# Substitutions in a minibinder against a Stackebrandtia lipocalin-like protein

The binder covered a patch of loops and adjoining strands on a lipocalin-like protein from Stackebrandtia. This surface offered aromatic rings, prolines, exposed backbone and several acidic side chains.

Target sequence: MTDVVIGEWSAEGSGLYYSAFEDEVLCFHEDGTGSHEFARPGTSQVEALRWRRVDEEHLSITLEGRAAVVTRVTVAVEDTPLAGRVEVLRMSPAVLSATEFGRGAPSGRA

The 82-residue binder met it with helices 1 and 3.

Starting binder sequence: NESRELFKRFFRKNLRMLRRLRRIFDDPEIDEAIAFLEDIISAMERGELTFSPSTLYEYFYSIQELIDRFQRKLLERARRAA

All structures were computed, so every effect on binding is a prediction rather than a measurement. Each candidate was made by substituting binder residues in the running best and was then compared with it.

## Arg12Thr and Asn14Ile

On helix 1, Arg12 hydrogen-bonded to the backbone of target Gly108, and Asn14 to target Tyr18 and the Ala20 backbone. The candidate scored far below the starting design. Both replacements kept only packing contacts, suggesting that the lost hydrogen bonds mattered.

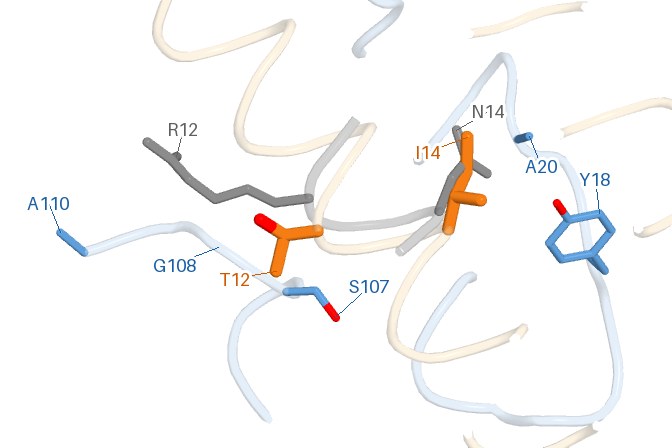
Asn14Ile and Arg12Thr are shown with old side chains gray, new ones orange, and target residues, including Tyr18, Ala20 and Gly108, blue. In every panel, a dashed line is a polar contact in that particular model; the description keeps to bonds found in a majority of the models.

## Leu6Phe and Met17Leu

Leu6 lay against target Gly42, Thr43 and Ser44, while Met17 spanned target Tyr18 and Leu82. Predicted binding was reduced. Phenylalanine found no new partners, and the shorter leucine no longer reached Leu82, a possible source of the loss.

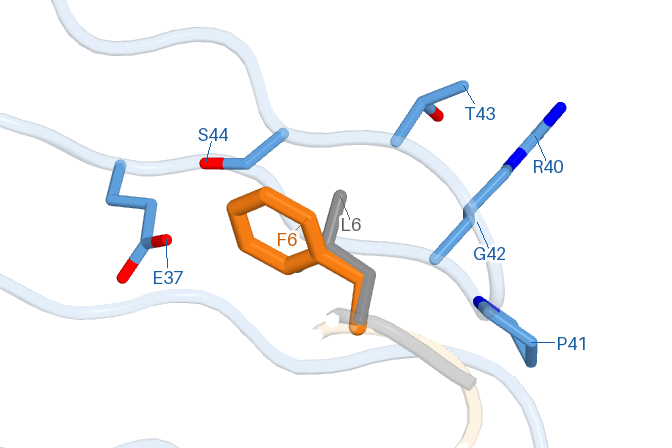
Leu6Phe is shown beside target Gly42, Thr43 and Ser44.

## Arg9Glu and Met17Arg

Arg9 formed salt bridges with target Asp23 and Glu37, and Met17 touched target Tyr18 and Leu82. The result was a large predicted loss. Binder Glu9 paired with target Arg109, and binder Arg17 with target Glu12, but these apparently could not replace the original bridges and nonpolar packing.

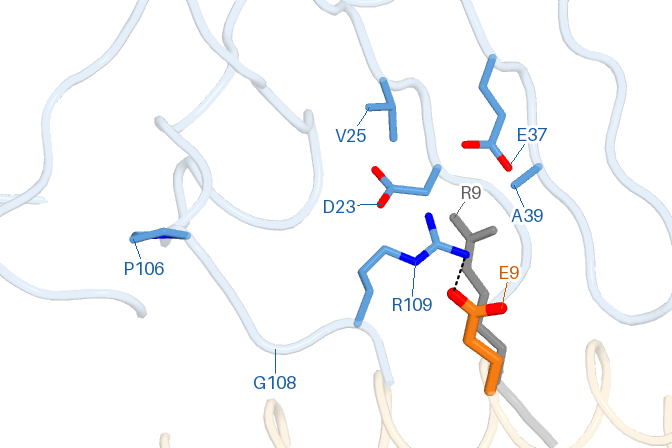
Arg9Glu is shown with target Asp23, Glu37 and Arg109.

## Ser3Gln and Leu6Trp

Early in helix 1, Ser3 touched target Gly42, and Leu6 covered target Gly42 through Ser44. Predicted affinity decreased. Tryptophan also reached target Ala39 and Pro41, but binder positions 3 and 7 lost Gly42, so the bulky ring may have displaced its neighbors.

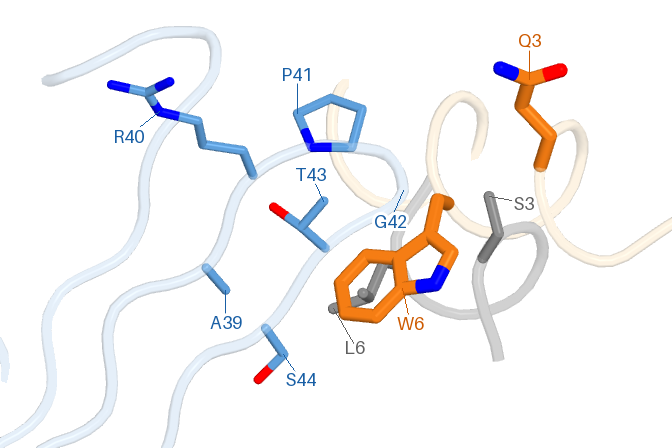
Leu6Trp and Ser3Gln appear beside target Ala39 through Ser44.

## Phe10Glu, Leu21Ile and Leu75His

Phe10 sat between target segments Phe21 to Asp23 and Ala39 to Pro41, whereas Leu21 and Leu75 only grazed target Leu82 and Pro81, respectively. This combination was predicted to be very harmful. The binder could not be placed reliably, leaving its contacts unknown. Exchanging a well-packed ring for a negative charge near acidic residues was a plausible cause.

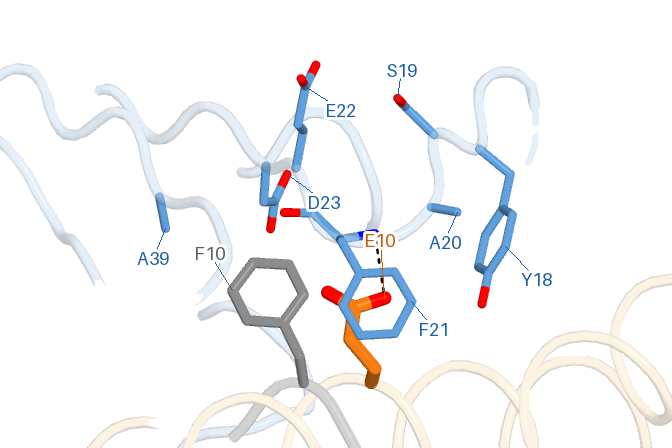
Phe10Glu is shown with target Phe21, Glu22, Asp23 and Ala39.

## Leu6Tyr, Phe10Tyr and Arg12Gln

Leu6 and Phe10 packed around the target's Pro41–Gly42 turn, and Arg12 bonded to target Gly108. The candidate scored below the running best. Binder Tyr10 gained a hydrogen bond to target Asp23, but Tyr6 lost target Thr43 and Ser44, and Gln12 made no lasting contact. Binder Arg9 also lost its bridge to target Glu37, so the costs probably outweighed the new bond.

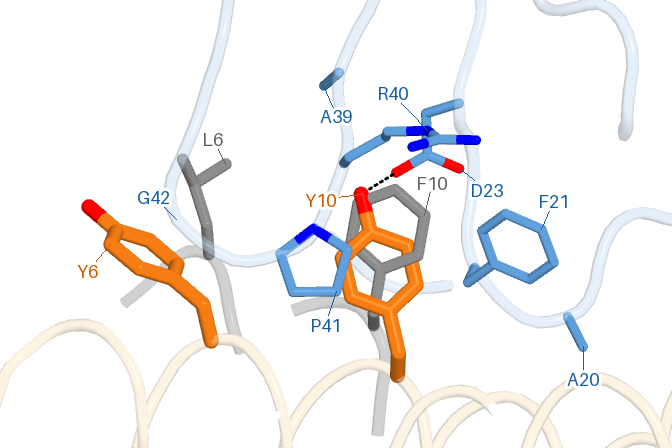
Phe10Tyr and Leu6Tyr appear near target Asp23, Pro41 and Gly42.

## Ser3Ala and Asn14Asp

Ser3 touched target Gly42, and Asn14 hydrogen-bonded to target Tyr18 and Ala20. Predicted binding was essentially unchanged, and the starting design remained the running best. Alanine still touched Gly42. Aspartate, unlike isoleucine earlier, preserved the Tyr18 hydrogen bonds, which may explain its tolerance.

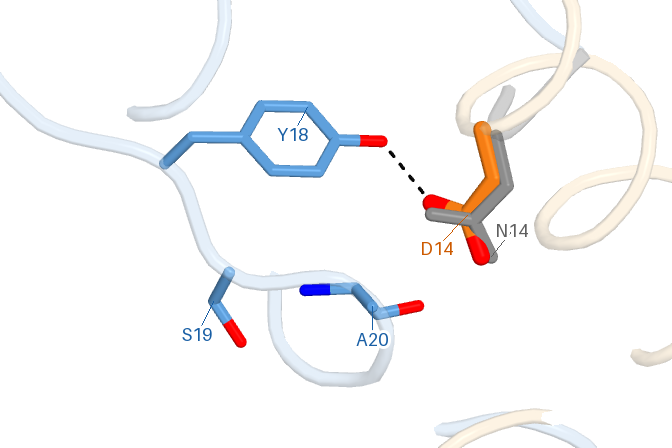
Asn14Asp is shown with target Tyr18, Ser19 and Ala20.

## Arg20His and Gln64Ala

Arg20 only brushed target Leu82 and Ala83, while Gln64, on helix 3, bonded to the backbone of target Tyr18 and Ala20. Predicted binding improved, and both substitutions were carried forward. Binder His20 hydrogen-bonded to the Leu82 backbone, and Ala64 rested on target Phe21. The smaller alanine perhaps made room for binder Gln71, which took over the Tyr18 backbone bond.

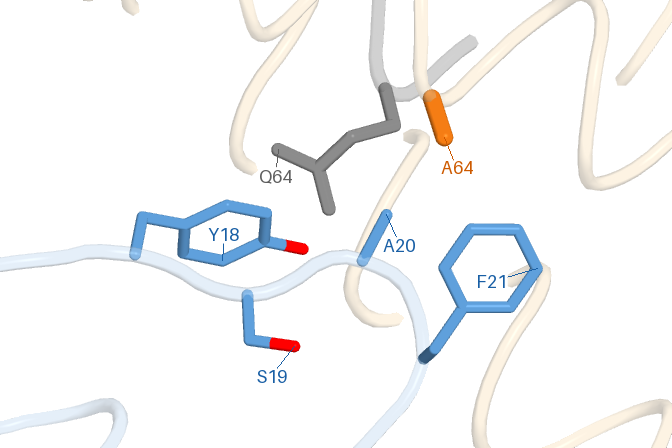
Gln64Ala is shown beside target Tyr18 through Phe21.

## Phe10Leu and Lys13Pro

Phe10 contacted target Phe21, Glu22 and Ala39 through Pro41, and Lys13 hydrogen-bonded to target Tyr18 and Ser19. Predicted affinity decreased sharply. Leucine reached only Arg40 and Pro41, while proline kept the backbone bond to Tyr18. Diminished packing, proline's tendency to distort helices, or both could have been responsible.

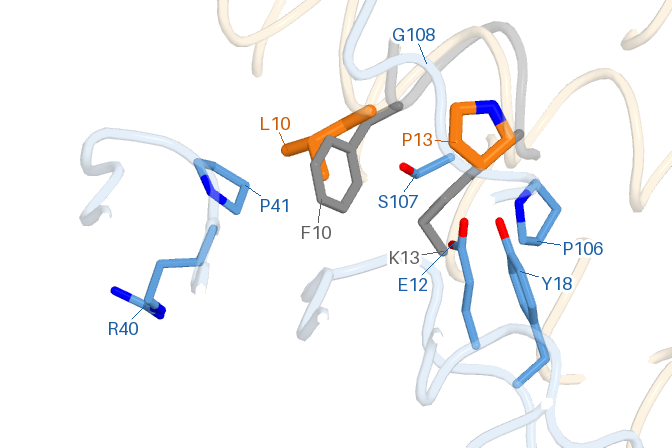
Phe10Leu and Lys13Pro appear with target Glu12, Tyr18, Arg40 and Pro41.

## Tyr57Arg and Ile67Met

On helix 3, Tyr57 lay against target Pro41 and bonded to its backbone, while Ile67 touched target Tyr18. The pair was predicted to be harmful. Methionine retained Tyr18, but arginine found no stable partner, pointing tentatively to the missing tyrosine.

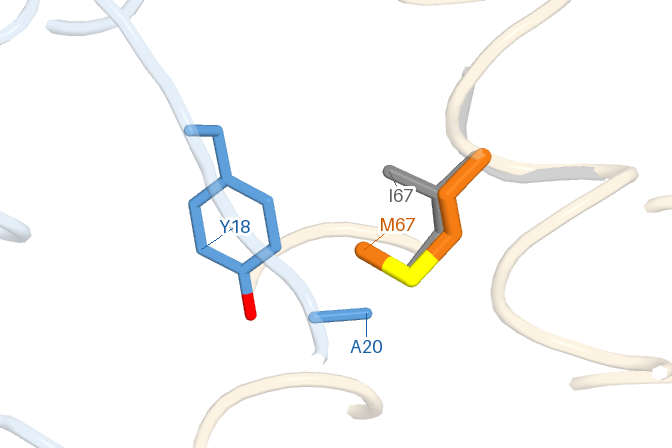
Ile67Met is shown with target Tyr18 and Ala20.

## Arg12Lys and Leu75Asn

Arg12 bonded to target Gly108, and Leu75 now rested on target Pro81 and Leu82. A predicted loss followed. Lysine touched Gly108 without the hydrogen bond, and asparagine disengaged. Binder His20, Gln71 and Leu74 also lost interactions with Leu82, suggesting that this nonpolar edge had loosened.

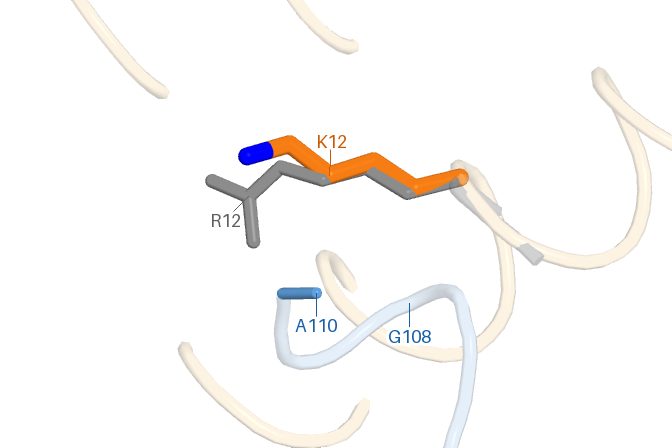
Arg12Lys is shown near target Gly108 and Ala110.

## Arg12Lys, Tyr61Lys and Ile67Ala

Arg12 bonded to target Gly108, while Tyr61 and Ile67 covered target Phe21 and Tyr18, respectively. Predicted binding was reduced. Binder Lys12 again lacked the hydrogen bond, Lys61 scarcely reached Phe21, and Ala67 lost contact. Uncovering the target's aromatic rings probably contributed.

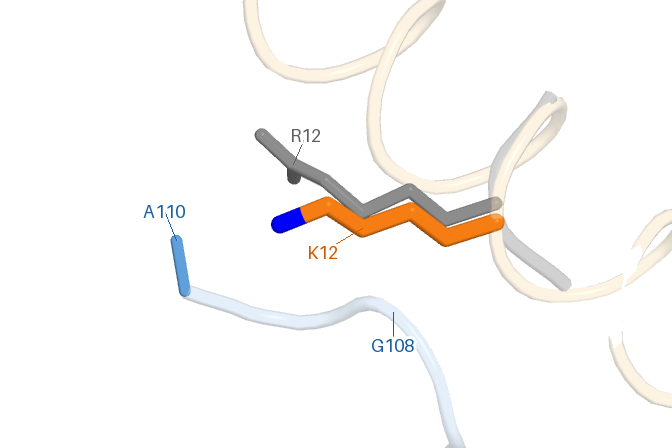
Arg12Lys appears beside target Gly108 and Ala110.

## Lys13Gly and Glu29Lys

Lys13 touched target Glu12 and bonded to target Tyr18 and Ser19, whereas Glu29, on helix 2, had no regular target partner. The candidate scored above the running best and replaced it. Glycine kept the backbone bond to Tyr18, binder Lys29 stayed off the interface, and binder Phe10 regained target Asp23. Removing a side chain may have allowed a closer fit, although the contacts did not clearly explain the gain.

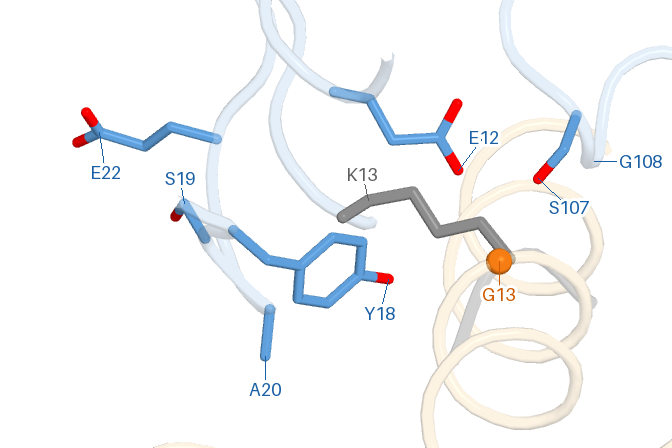
Lys13Gly is shown with target Glu12, Tyr18 and Ser19.

## Leu49Asn, Phe60Asn and Leu74Val

Leu49 occupied a loop outside the interface. On helix 3, Phe60 touched target Phe21 and Pro41, and Leu74 touched target Leu82. Predicted affinity increased, and all three substitutions were kept. Binder Asn60 hydrogen-bonded to the target's Ala20 backbone, Val74 reached target Pro81 as well as Leu82, and Asn49 remained unengaged. Either added contact could have helped.

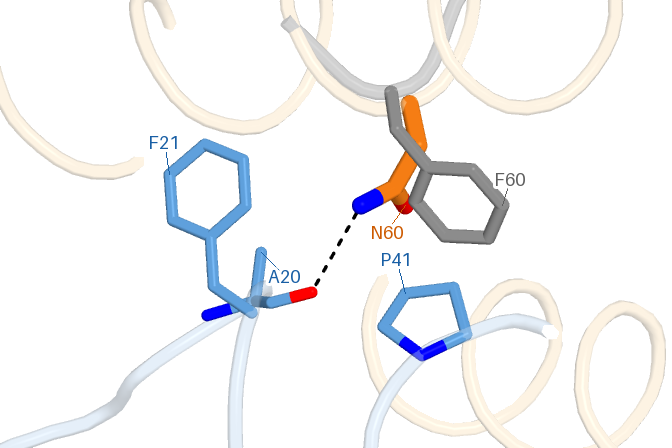
Phe60Asn is shown with target Ala20, Phe21 and Pro41.

## Arg9His and Ile67Phe

Arg9 bridged target Asp23 and Glu37, and Ile67 lay against target Tyr18. Predicted binding was greatly reduced. Phenylalanine added contact with target Ala20, but histidine formed no salt bridges, and binder Arg12 lost target Gly108. Shorter and usually neutral, histidine was probably a poor partner for the acids.

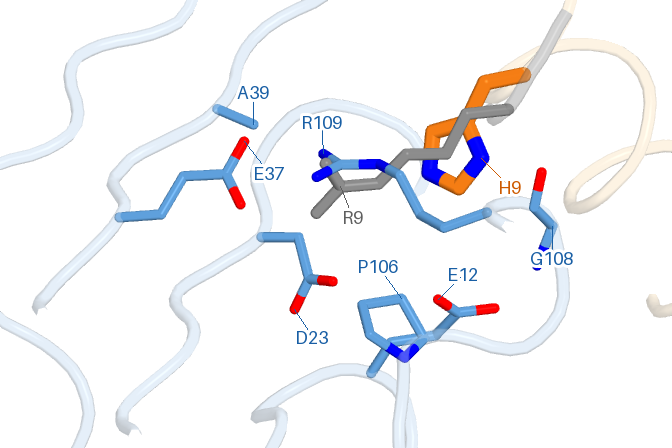
Arg9His appears with target Asp23, Glu37, Gly108 and Arg109.

## Arg12Lys and His20Arg

Arg12 and His20 bonded to the backbone of target Gly108 and Leu82, respectively. The substitutions were predicted to be harmless, but were not retained. Both hydrogen bonds disappeared, leaving lysine against Gly108 and arginine against target Ala83. These bonds therefore seemed dispensable here, hinting that the earlier losses involving Arg12Lys came from the accompanying substitutions.

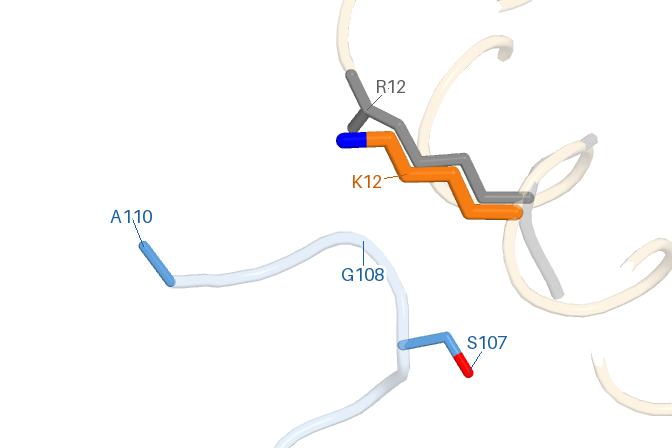
Arg12Lys is shown with target Ser107, Gly108 and Ala110.

## Phe7Tyr and Arg12Glu

Phe7 covered target Pro41 and Gly42, and Arg12 bonded to target Gly108. This candidate scored below the running best. Both replacements preserved those interactions, and although binder Arg9 lost Gly108, the contacts offered no clear explanation.

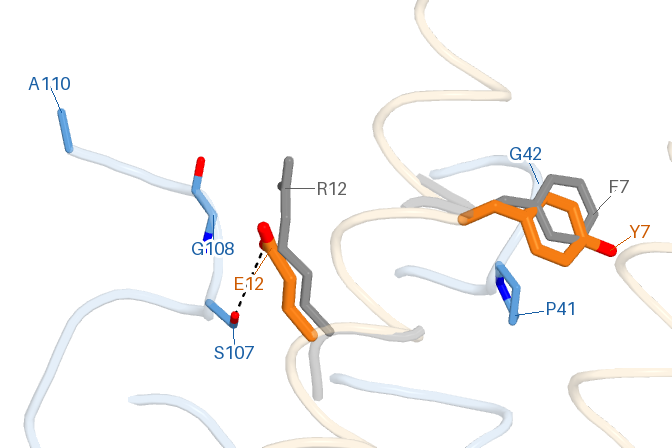
Phe7Tyr and Arg12Glu appear near target Pro41, Gly42 and Gly108.

## Arg9Val and Val74Phe

Arg9 paired with target Asp23 and Glu37, while Val74 touched target Pro81 and Leu82. The outcome was a predicted loss. Phenylalanine kept the same partners, but binder His20 lost Leu82, and binder Val9 could form no salt bridges. As with glutamate and histidine at position 9, the missing positive charge was a likely factor.

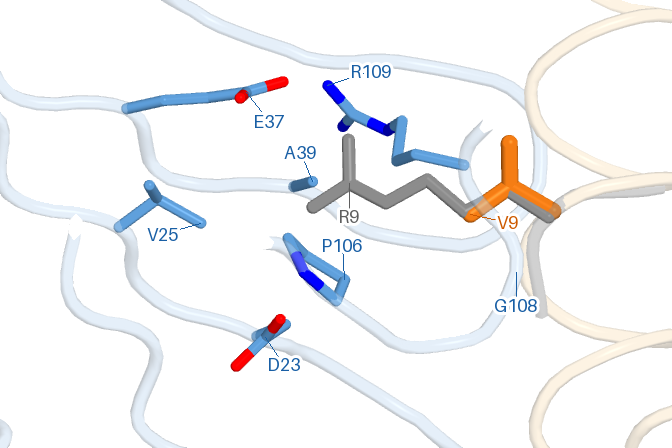
Arg9Val is shown with target Asp23, Glu37, Gly108 and Arg109.

## The final design and the target's preferences

The best design carried Lys13Gly, Arg20His, Glu29Lys, Leu49Asn, Phe60Asn, Gln64Ala and Leu74Val. It scored far above the start, and its interface was predicted with confidence.

Final binder sequence: NESRELFKRFFRGNLRMLRHLRRIFDDPKIDEAIAFLEDIISAMERGENTFSPSTLYEYNYSIAELIDRFQRKVLERARRAA

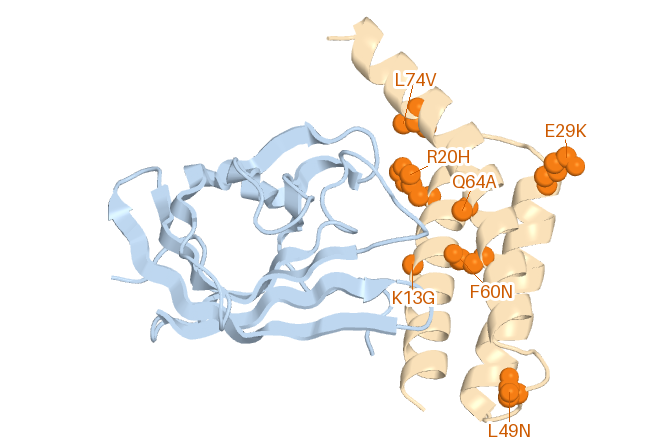
The final complex is shown with the target pale blue, the binder pale orange, and side chains that differ from the start as orange spheres.

Because substitutions came in groups, preferences at single positions remained inferences. On binder helix 1, the predictions favored arginine at 9 against target Asp23 and Glu37, phenylalanine at 10 between target Glu22 and Pro41, and a small hydrogen-bonding side chain at 14 for target Tyr18. Binder Leu6 and Phe7 suited the turn around target Gly42, Met17 covered target Tyr18, and glycine sufficed at 13.

On helix 3, they favored compact residues near target Ala20 and Phe21, with asparagine at 60 and alanine at 64, plus glutamine at 71 for the target's Tyr18 backbone. Binder Tyr57, Tyr61 and Ile67 covered the target's aromatic rings, while nonpolar Val74 and Leu75 covered target Pro81 and Leu82.

The predictions disfavored candidates that replaced binder Arg9 or Phe10, put an aromatic ring at 6, introduced proline at 13 or isoleucine at 14, or gave up the packing at 57, 61, 67 or 75.